A binder for this site on EthD, the ethyl tert-butyl ether degradation protein of Streptomyces, faces a problem of mixed chemistry. The largely helical surface sets aromatic rings among charged and polar side chains, so a partner must cover the rings without stranding the polar groups away from water or hydrogen bonds.

The target sequence is: MARYLLAVHTRPTPGMESEYHRWYDAFHLNEVLQVPDFVAAERYSLVESDRSPVLGDTSHLAVFTVASDDIGATMSAFRDAQKSMTRPACLDADSVTLSWWRPLTNPVSPAVTGHA

The starting binder is a nanobody, numbered sequentially along its chain: DVQLVESGGGLVQAGGSLRLSCAASGFKFRKYYFYWGRQAPGKGREWVSGIIPGEGSTAYAKSVKGRFTISRDNAKNTLYLQMNNLKPEDTALYYCARAGDFGYASDYWGQGTQVTVSS

The predicted pose of the binder on its target:
Amino acid sequence: MARYLLAVHTRPTPGMESEYHRWYDAFHLNEVLQVPDFVAAERYSLVESDRSPVLGDTSHLAVFTVASDDIGATMSAFRDAQKSMTRPACLDADSVTLSWWRPLTNPVSPAVTGHA
Amino acid sequence: DVQLVESGGGLVQAGGSLRLSCAASGFKFRKYYFYWGRQAPGKGREWVSGIIPGEGSTAYAKSVKGRFTISRDNAKNTLYLQMNNLKPEDTALYYCARAGDFGYASDYWGQGTQVTVSS
Repeated sequence: MARYLLAVHTRPTPGMESEYHRWYDAFHLNEVLQVPDFVAAERYSLVESDRSPVLGDTSHLAVFTVASDDIGATMSAFRDAQKSMTRPACLDADSVTLSWWRPLTNPVSPAVTGHA
Repeated sequence: DVQLVESGGGLVQAGGSLRLSCAASGFKFRKYYFYWGRQAPGKGREWVSGIIPGEGSTAYAKSVKGRFTISRDNAKNTLYLQMNNLKPEDTALYYCARAGDFGYASDYWGQGTQVTVSS
């Protein structure tokens, strides 16, 4: 079973930021996690800096961890599930960008024993 | 004085049904996201089902989809969970929760109602 990530960049409809976060955190993360092979989710806001991403003012990221033996089937199940998902007014639907990622490595950590 | 009081739990044989209720008071019920969660002995909390304000769109954990139905009655300030075709693995303490705000508010949940499913 291989690990993948689904990265979803979105932004709230202007003026509806609080509702957008409530919807995402209270409902939408759990809704997506019910799709087969989805196992975890985390949300992030952009840390503003002089080198902010070229993607402009899309400032919120959801990362879903996916464990799948057939990523094509998983992607199809996600697309099917999206057909029945609510698209609330607090989500700027035009902001949604999705990308699927395959790892090139296992996780790499700093050495703990001092070997180089 | 926010209160969430669950009821309707009990002992039931596998294949049976129960309807849980969650009576809410102390806040404007209609405005909030709610969910049911459960915790079996020695296990972590599991999200079971959620419902949004207004039109009442719903979502379910895959372990219960097709067997459980969440609903709300805004006039009675009450959340329901209809549980059909119960299985021994559904045995847990069931609690309702009002979802909190980002950053500031934690979820608010009741003390729960025990559901025990015998084989």

All structures and effects on binding here are computed from a model's assessment of the interface, and none is measured.

At the start, binder Y33 in CDR1 lies against target R22, W23, A26 and F27. In CDR2, I52 and A59 meet target F27, and S57 hydrogen bonds to target T86. In CDR3, A99 touches target A26 and F102 touches target H21. Framework residues W47 and K62 both reach target Q34.

## Design 1

Y33M/D101Y underperforms the starting design in silico. Methionine replaces the ring that spans the target helix, while tyrosine replaces an aspartate grazing target R22. The model cannot place this variant reliably, so neither mutation can be singled out.

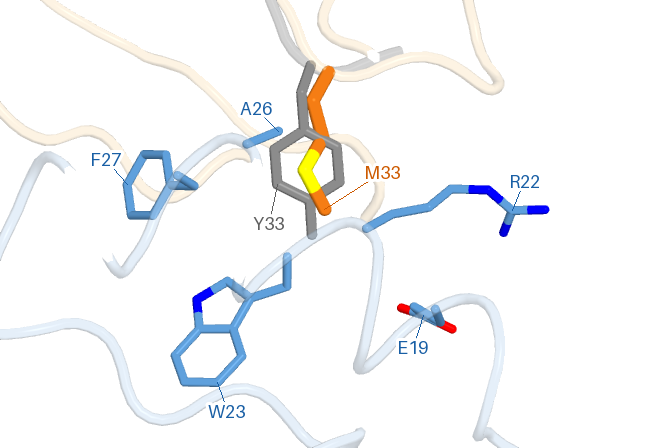
Binder Y33M is shown near target R22, W23, A26 and F27, with the old side chain gray, the new one orange and target residues blue. Only one of the repeated predictions is pictured each time, with dashes for its possible hydrogen bonds; the text goes by what most predictions agree on, which may be fewer bonds.

## Design 2

With I52L/G56S/G100S, predicted affinity falls. I52 originally rests on target F27, and neither glycine has a lasting contact. No dependable complex emerges to explain the loss.

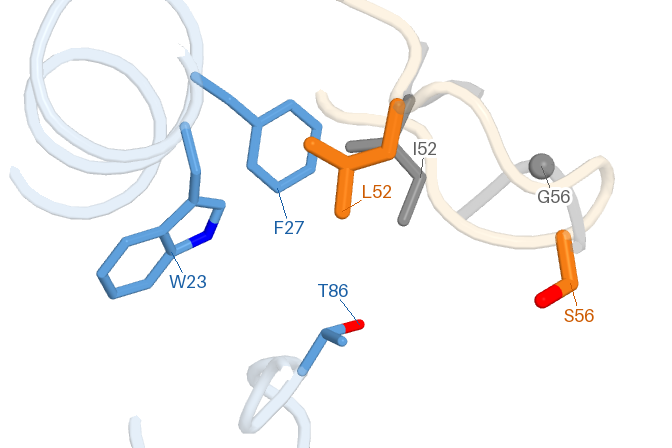
Binder I52L/G56S is shown with target W23, F27 and T86.

## Design 3

Y33F/G50P/I51L is inferior by the score. It removes the hydroxyl of Y33 and alters two residues at the fringe of target F27. Proline may strain the binder's strand, but the binding geometry is too uncertain to tell.

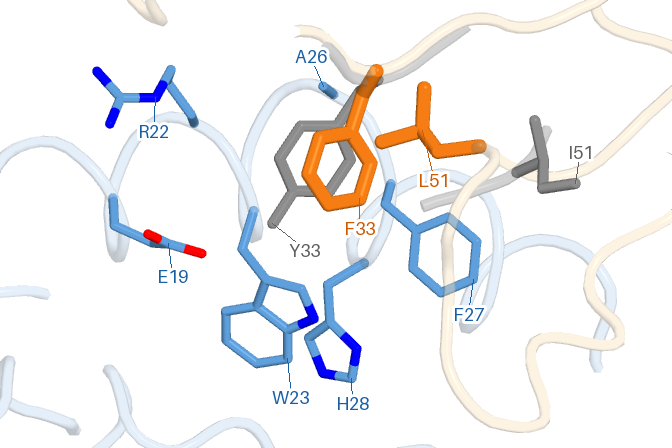
Binder Y33F/I51L, laid onto the earlier pose, is shown with target R22, W23, A26 and F27.

## Design 4

K31D/G100A leaves predicted affinity about the same. Both positions previously lack steady contacts; now D31 forms a backbone hydrogen bond with target R22, which A100 also brushes. An added contact need not bring a gain, and the starting design remains the running best.

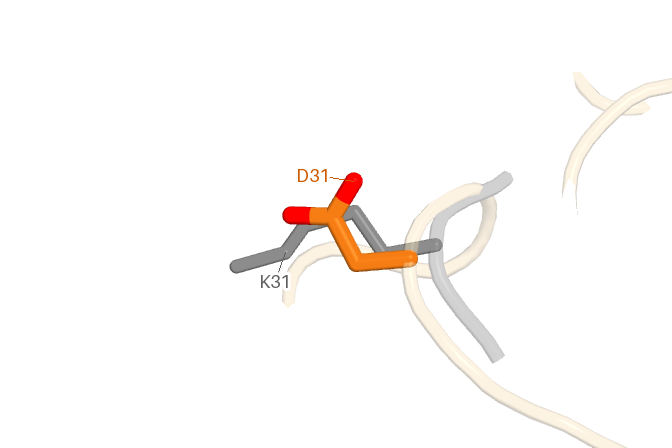
Binder K31D is shown with no target residue close enough to draw.

## Design 5

G50S/I51L is less likely to bind, by the model. The original residues only skim target F27, and the variant finds no settled placement. It shares I51L and the loss of G50 with design 3, so either could be responsible.

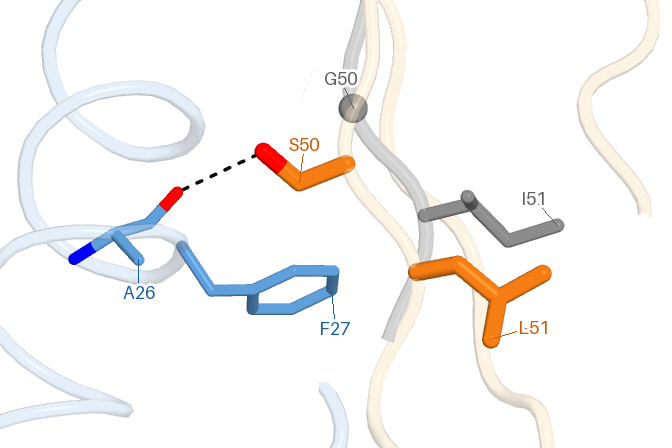
Binder G50S/I51L is shown with target A26 and F27.

## Design 6

Y33L/G100S/G103P outperforms the starting design in silico by a wide margin and becomes the running best. L33 keeps the tyrosine's contacts with target W23, A26 and F27 but releases target R22. Where the glycines had no steady partners, S100 grazes target R22 and P103 takes over from F102 against target H21.

Elsewhere, binder Y32 meets target R22, Y35 meets target A26, and W47 hydrogen bonds to that alanine's backbone. Binder A59 and A99 lose target E31 and A26, respectively. Plausibly the smaller leucine lets the helix settle closer while proline stiffens CDR3, although the three mutations are not tested apart.

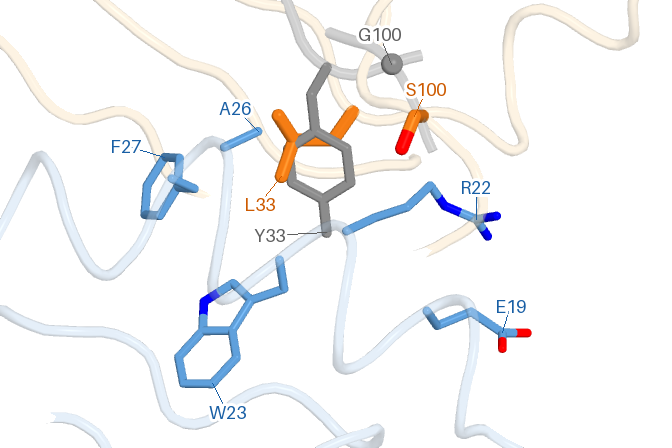
Binder Y33L/G100S is shown with target R22, W23, A26 and F27.

## Design 7

Predicted affinity falls sharply with Y35M/D101Y. In the running best, Y35 covers target A26 and D101 forms a salt bridge with target R22. The variant gives up both that ring and that charge, and has no trustworthy pose.

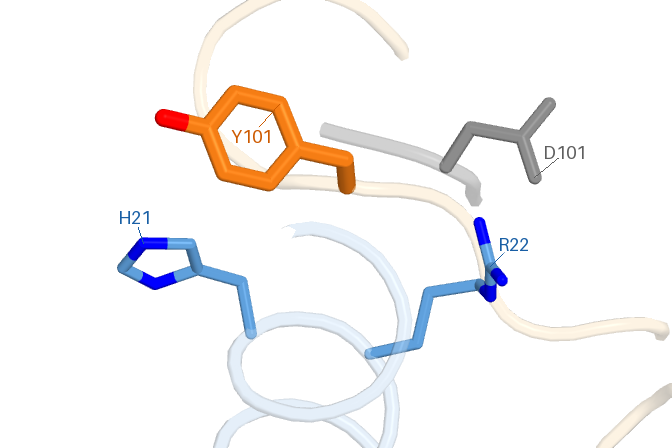
Binder D101Y is shown with target H21 and R22.

## Design 8

G50V/D101S is far inferior by the score. Valine adds bulk where glycine just reaches target F27, and neutral serine cannot form a salt bridge with target R22. Either might explain why the model fails to position the binder confidently.

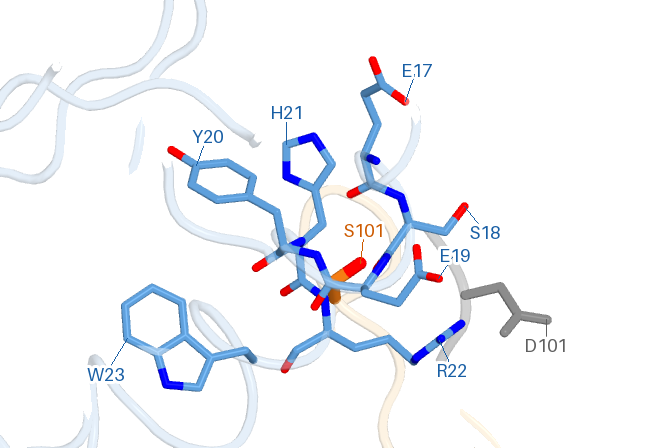
Binder D101S, laid onto the earlier pose, is shown with target residues E17 through W23.

## Design 9

I51Y/D101N is much less likely to bind, by the model. Asparagine keeps the aspartate's shape but not the charge that pairs with target R22, and tyrosine enlarges a residue bordering target F27. Placement is again uncertain. Designs 7 to 9 suggest that the charge matters, though each carries a second mutation.

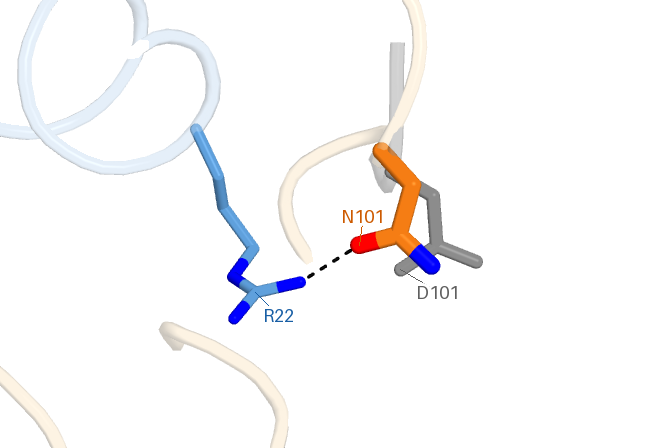
Binder D101N is shown with target R22.

## Design 10

With K31D/S57G, predicted affinity rises, and both mutations join the running best. Position 31 touches target R22 lightly before and after. G57 trades the serine's hydrogen bond to target T86 for faint contact with target F27 and T86. These contacts do not explain the gain, though removing a positive charge near arginine or freeing the CDR2 backbone could help.

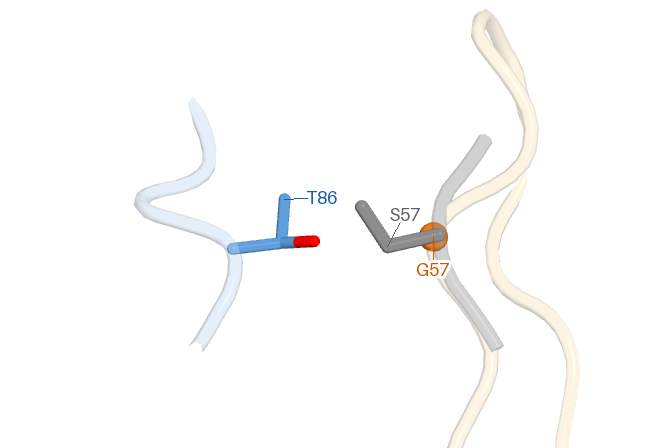
Binder S57G is shown with target T86.

## Design 11

S100G/P103M underperforms the running best in silico. Position 100 still grazes target R22, but M103 loses the proline's contact with target H21. Both mutations also allow more backbone motion, which may make CDR3 costlier to order.

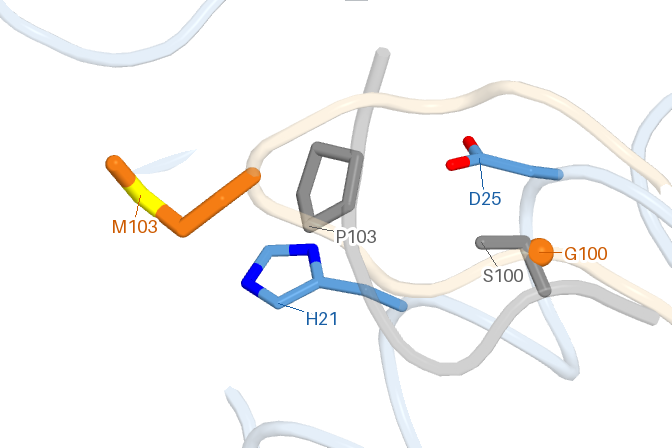
Binder S100G/P103M is shown with target H21 and D25.

## Design 12

I52L/A99P is superior by the score and becomes the running best. L52 retains target F27 and T86 and adds target W23, while P99 retains target R22 and adds target A26. Binder G56 gains a backbone hydrogen bond with target T86, and L33 loses its packing against target A26.

Leucine branches farther from the backbone than isoleucine, which may help it reach both aromatic rings. I52L also appears in the inferior design 2, so its value may depend on its surroundings, or proline may supply the gain.

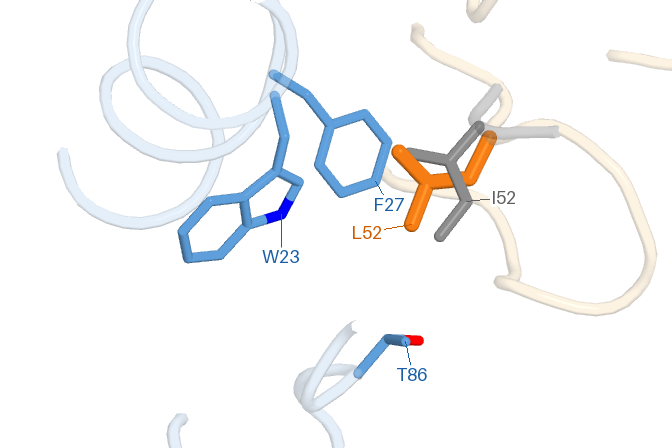
Binder I52L is shown with target W23, F27 and T86.

## Design 13

L33T/T58S lowers predicted affinity. Where leucine presses against target W23, threonine only skims target W23, A26 and F27. Position 58 keeps its marginal contact with target F27, so the shorter, more polar residue at 33 is the likelier cause.

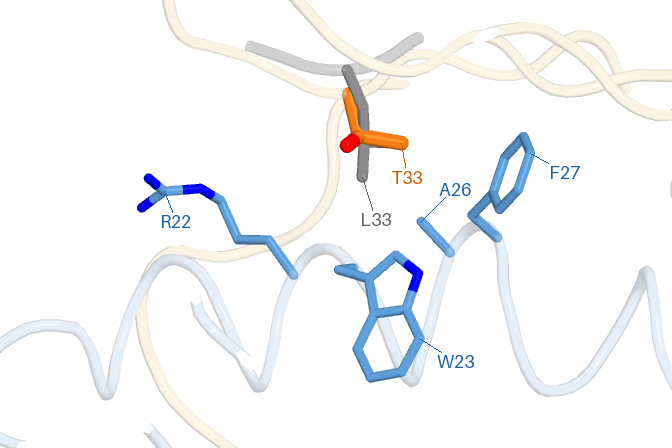
Binder L33T is shown with target R22, W23, A26 and F27.

## Design 14

L33Y/L52M greatly underperforms in silico. M52 keeps the leucine's partners, and Y33 extends beyond target W23 to touch target R22 and F27 and hydrogen bond to target E19. However, binder Y35 and W47 both lose their hold on target A26. This reverses changes seen in design 6, suggesting that tyrosine gains local contacts while propping the neighboring interface open.

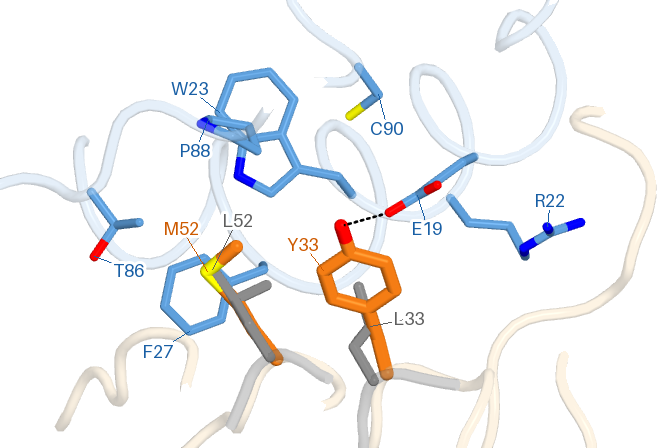
Binder L33Y/L52M is shown with target E19, R22, W23, F27 and T86.

## Design 15

By the model, Y35M/P99D is less likely to bind. M35 still meets target A26, whereas D99 leaves it and forms a salt bridge with target R22. The hydrogen bonds from binder W47 and G56 disappear, as does the contact of L52 with target W23. The new ion pair apparently cannot repay those losses.

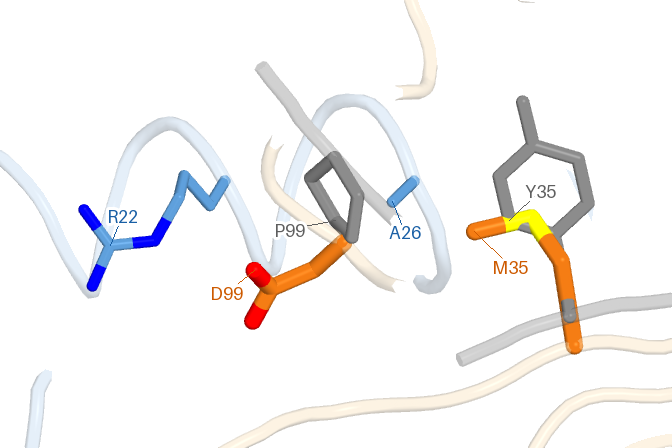
Binder Y35M/P99D is shown with target R22 and A26.

## Design 16

L33W/S100A brings a steep fall in predicted affinity. Tryptophan replaces the leucine against target W23, and alanine removes a hydroxyl near target R22. Crowding at 33 would agree with design 14, but there is no reliable pose to confirm it.

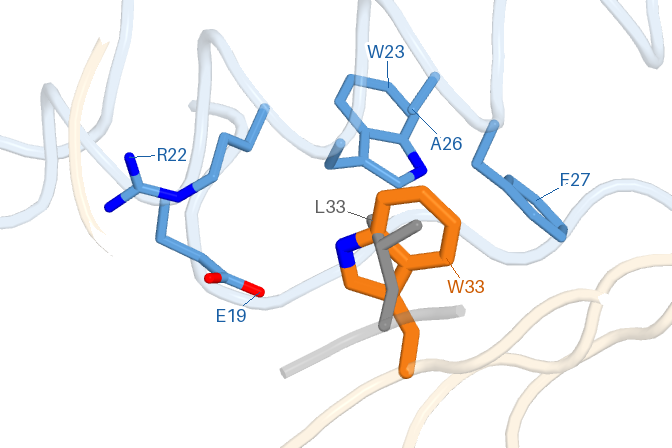
Binder L33W is shown with target R22, W23, A26 and F27.

## What the target wants

The best overall is design 12, which carries K31D/Y33L/I52L/S57G/A99P/G100S/G103P. It is far superior to the start by the score, and its interface is predicted with confidence.

Its sequence is: DVQLVESGGGLVQAGGSLRLSCAASGFKFRDYLFYWGRQAPGKGREWVSGILPGEGGTAYAKSVKGRFTISRDNAKNTLYLQMNNLKPEDTALYYCARPSDFPYASDYWGQGTQVTVSS

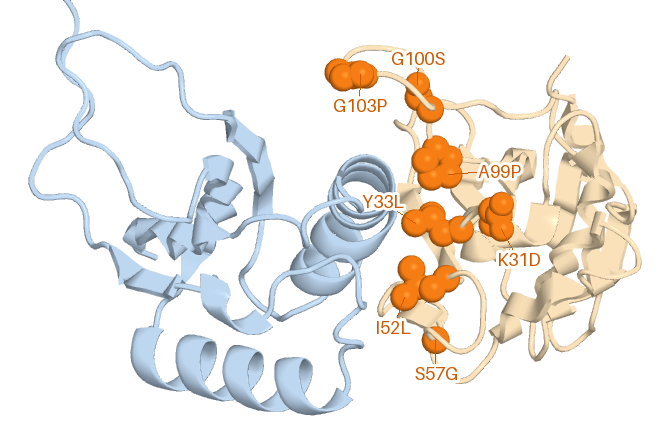
The final complex is shown with the target pale blue, the binder pale orange and side chains that differ from the start as orange spheres.

The predictions favor medium-sized aliphatic side chains over the target's aromatic patch: leucine at 33 against target W23, and leucine at 52 across target W23, F27 and T86, with the small A59 also on target F27. Beside them, they favor rings against the helix, with Y32 on target R22, Y35 on target A26 and P99 on both.

Hydrogen bonds involving backbone atoms complete the modelled interface, linking binder W47 to target A26, G56 to target T86 and K62 to target Q34. The W47 ring also covers target N30 and Q34.

The predictions disfavor a large aromatic or small polar residue at 33, and variants that replace G50, Y35, D101 or the CDR3 prolines. These preferences are inferred from combined mutations. Above all, the predictions favor keeping the whole binding face seated over adding a hydrogen bond or salt bridge at the expense of neighboring contacts.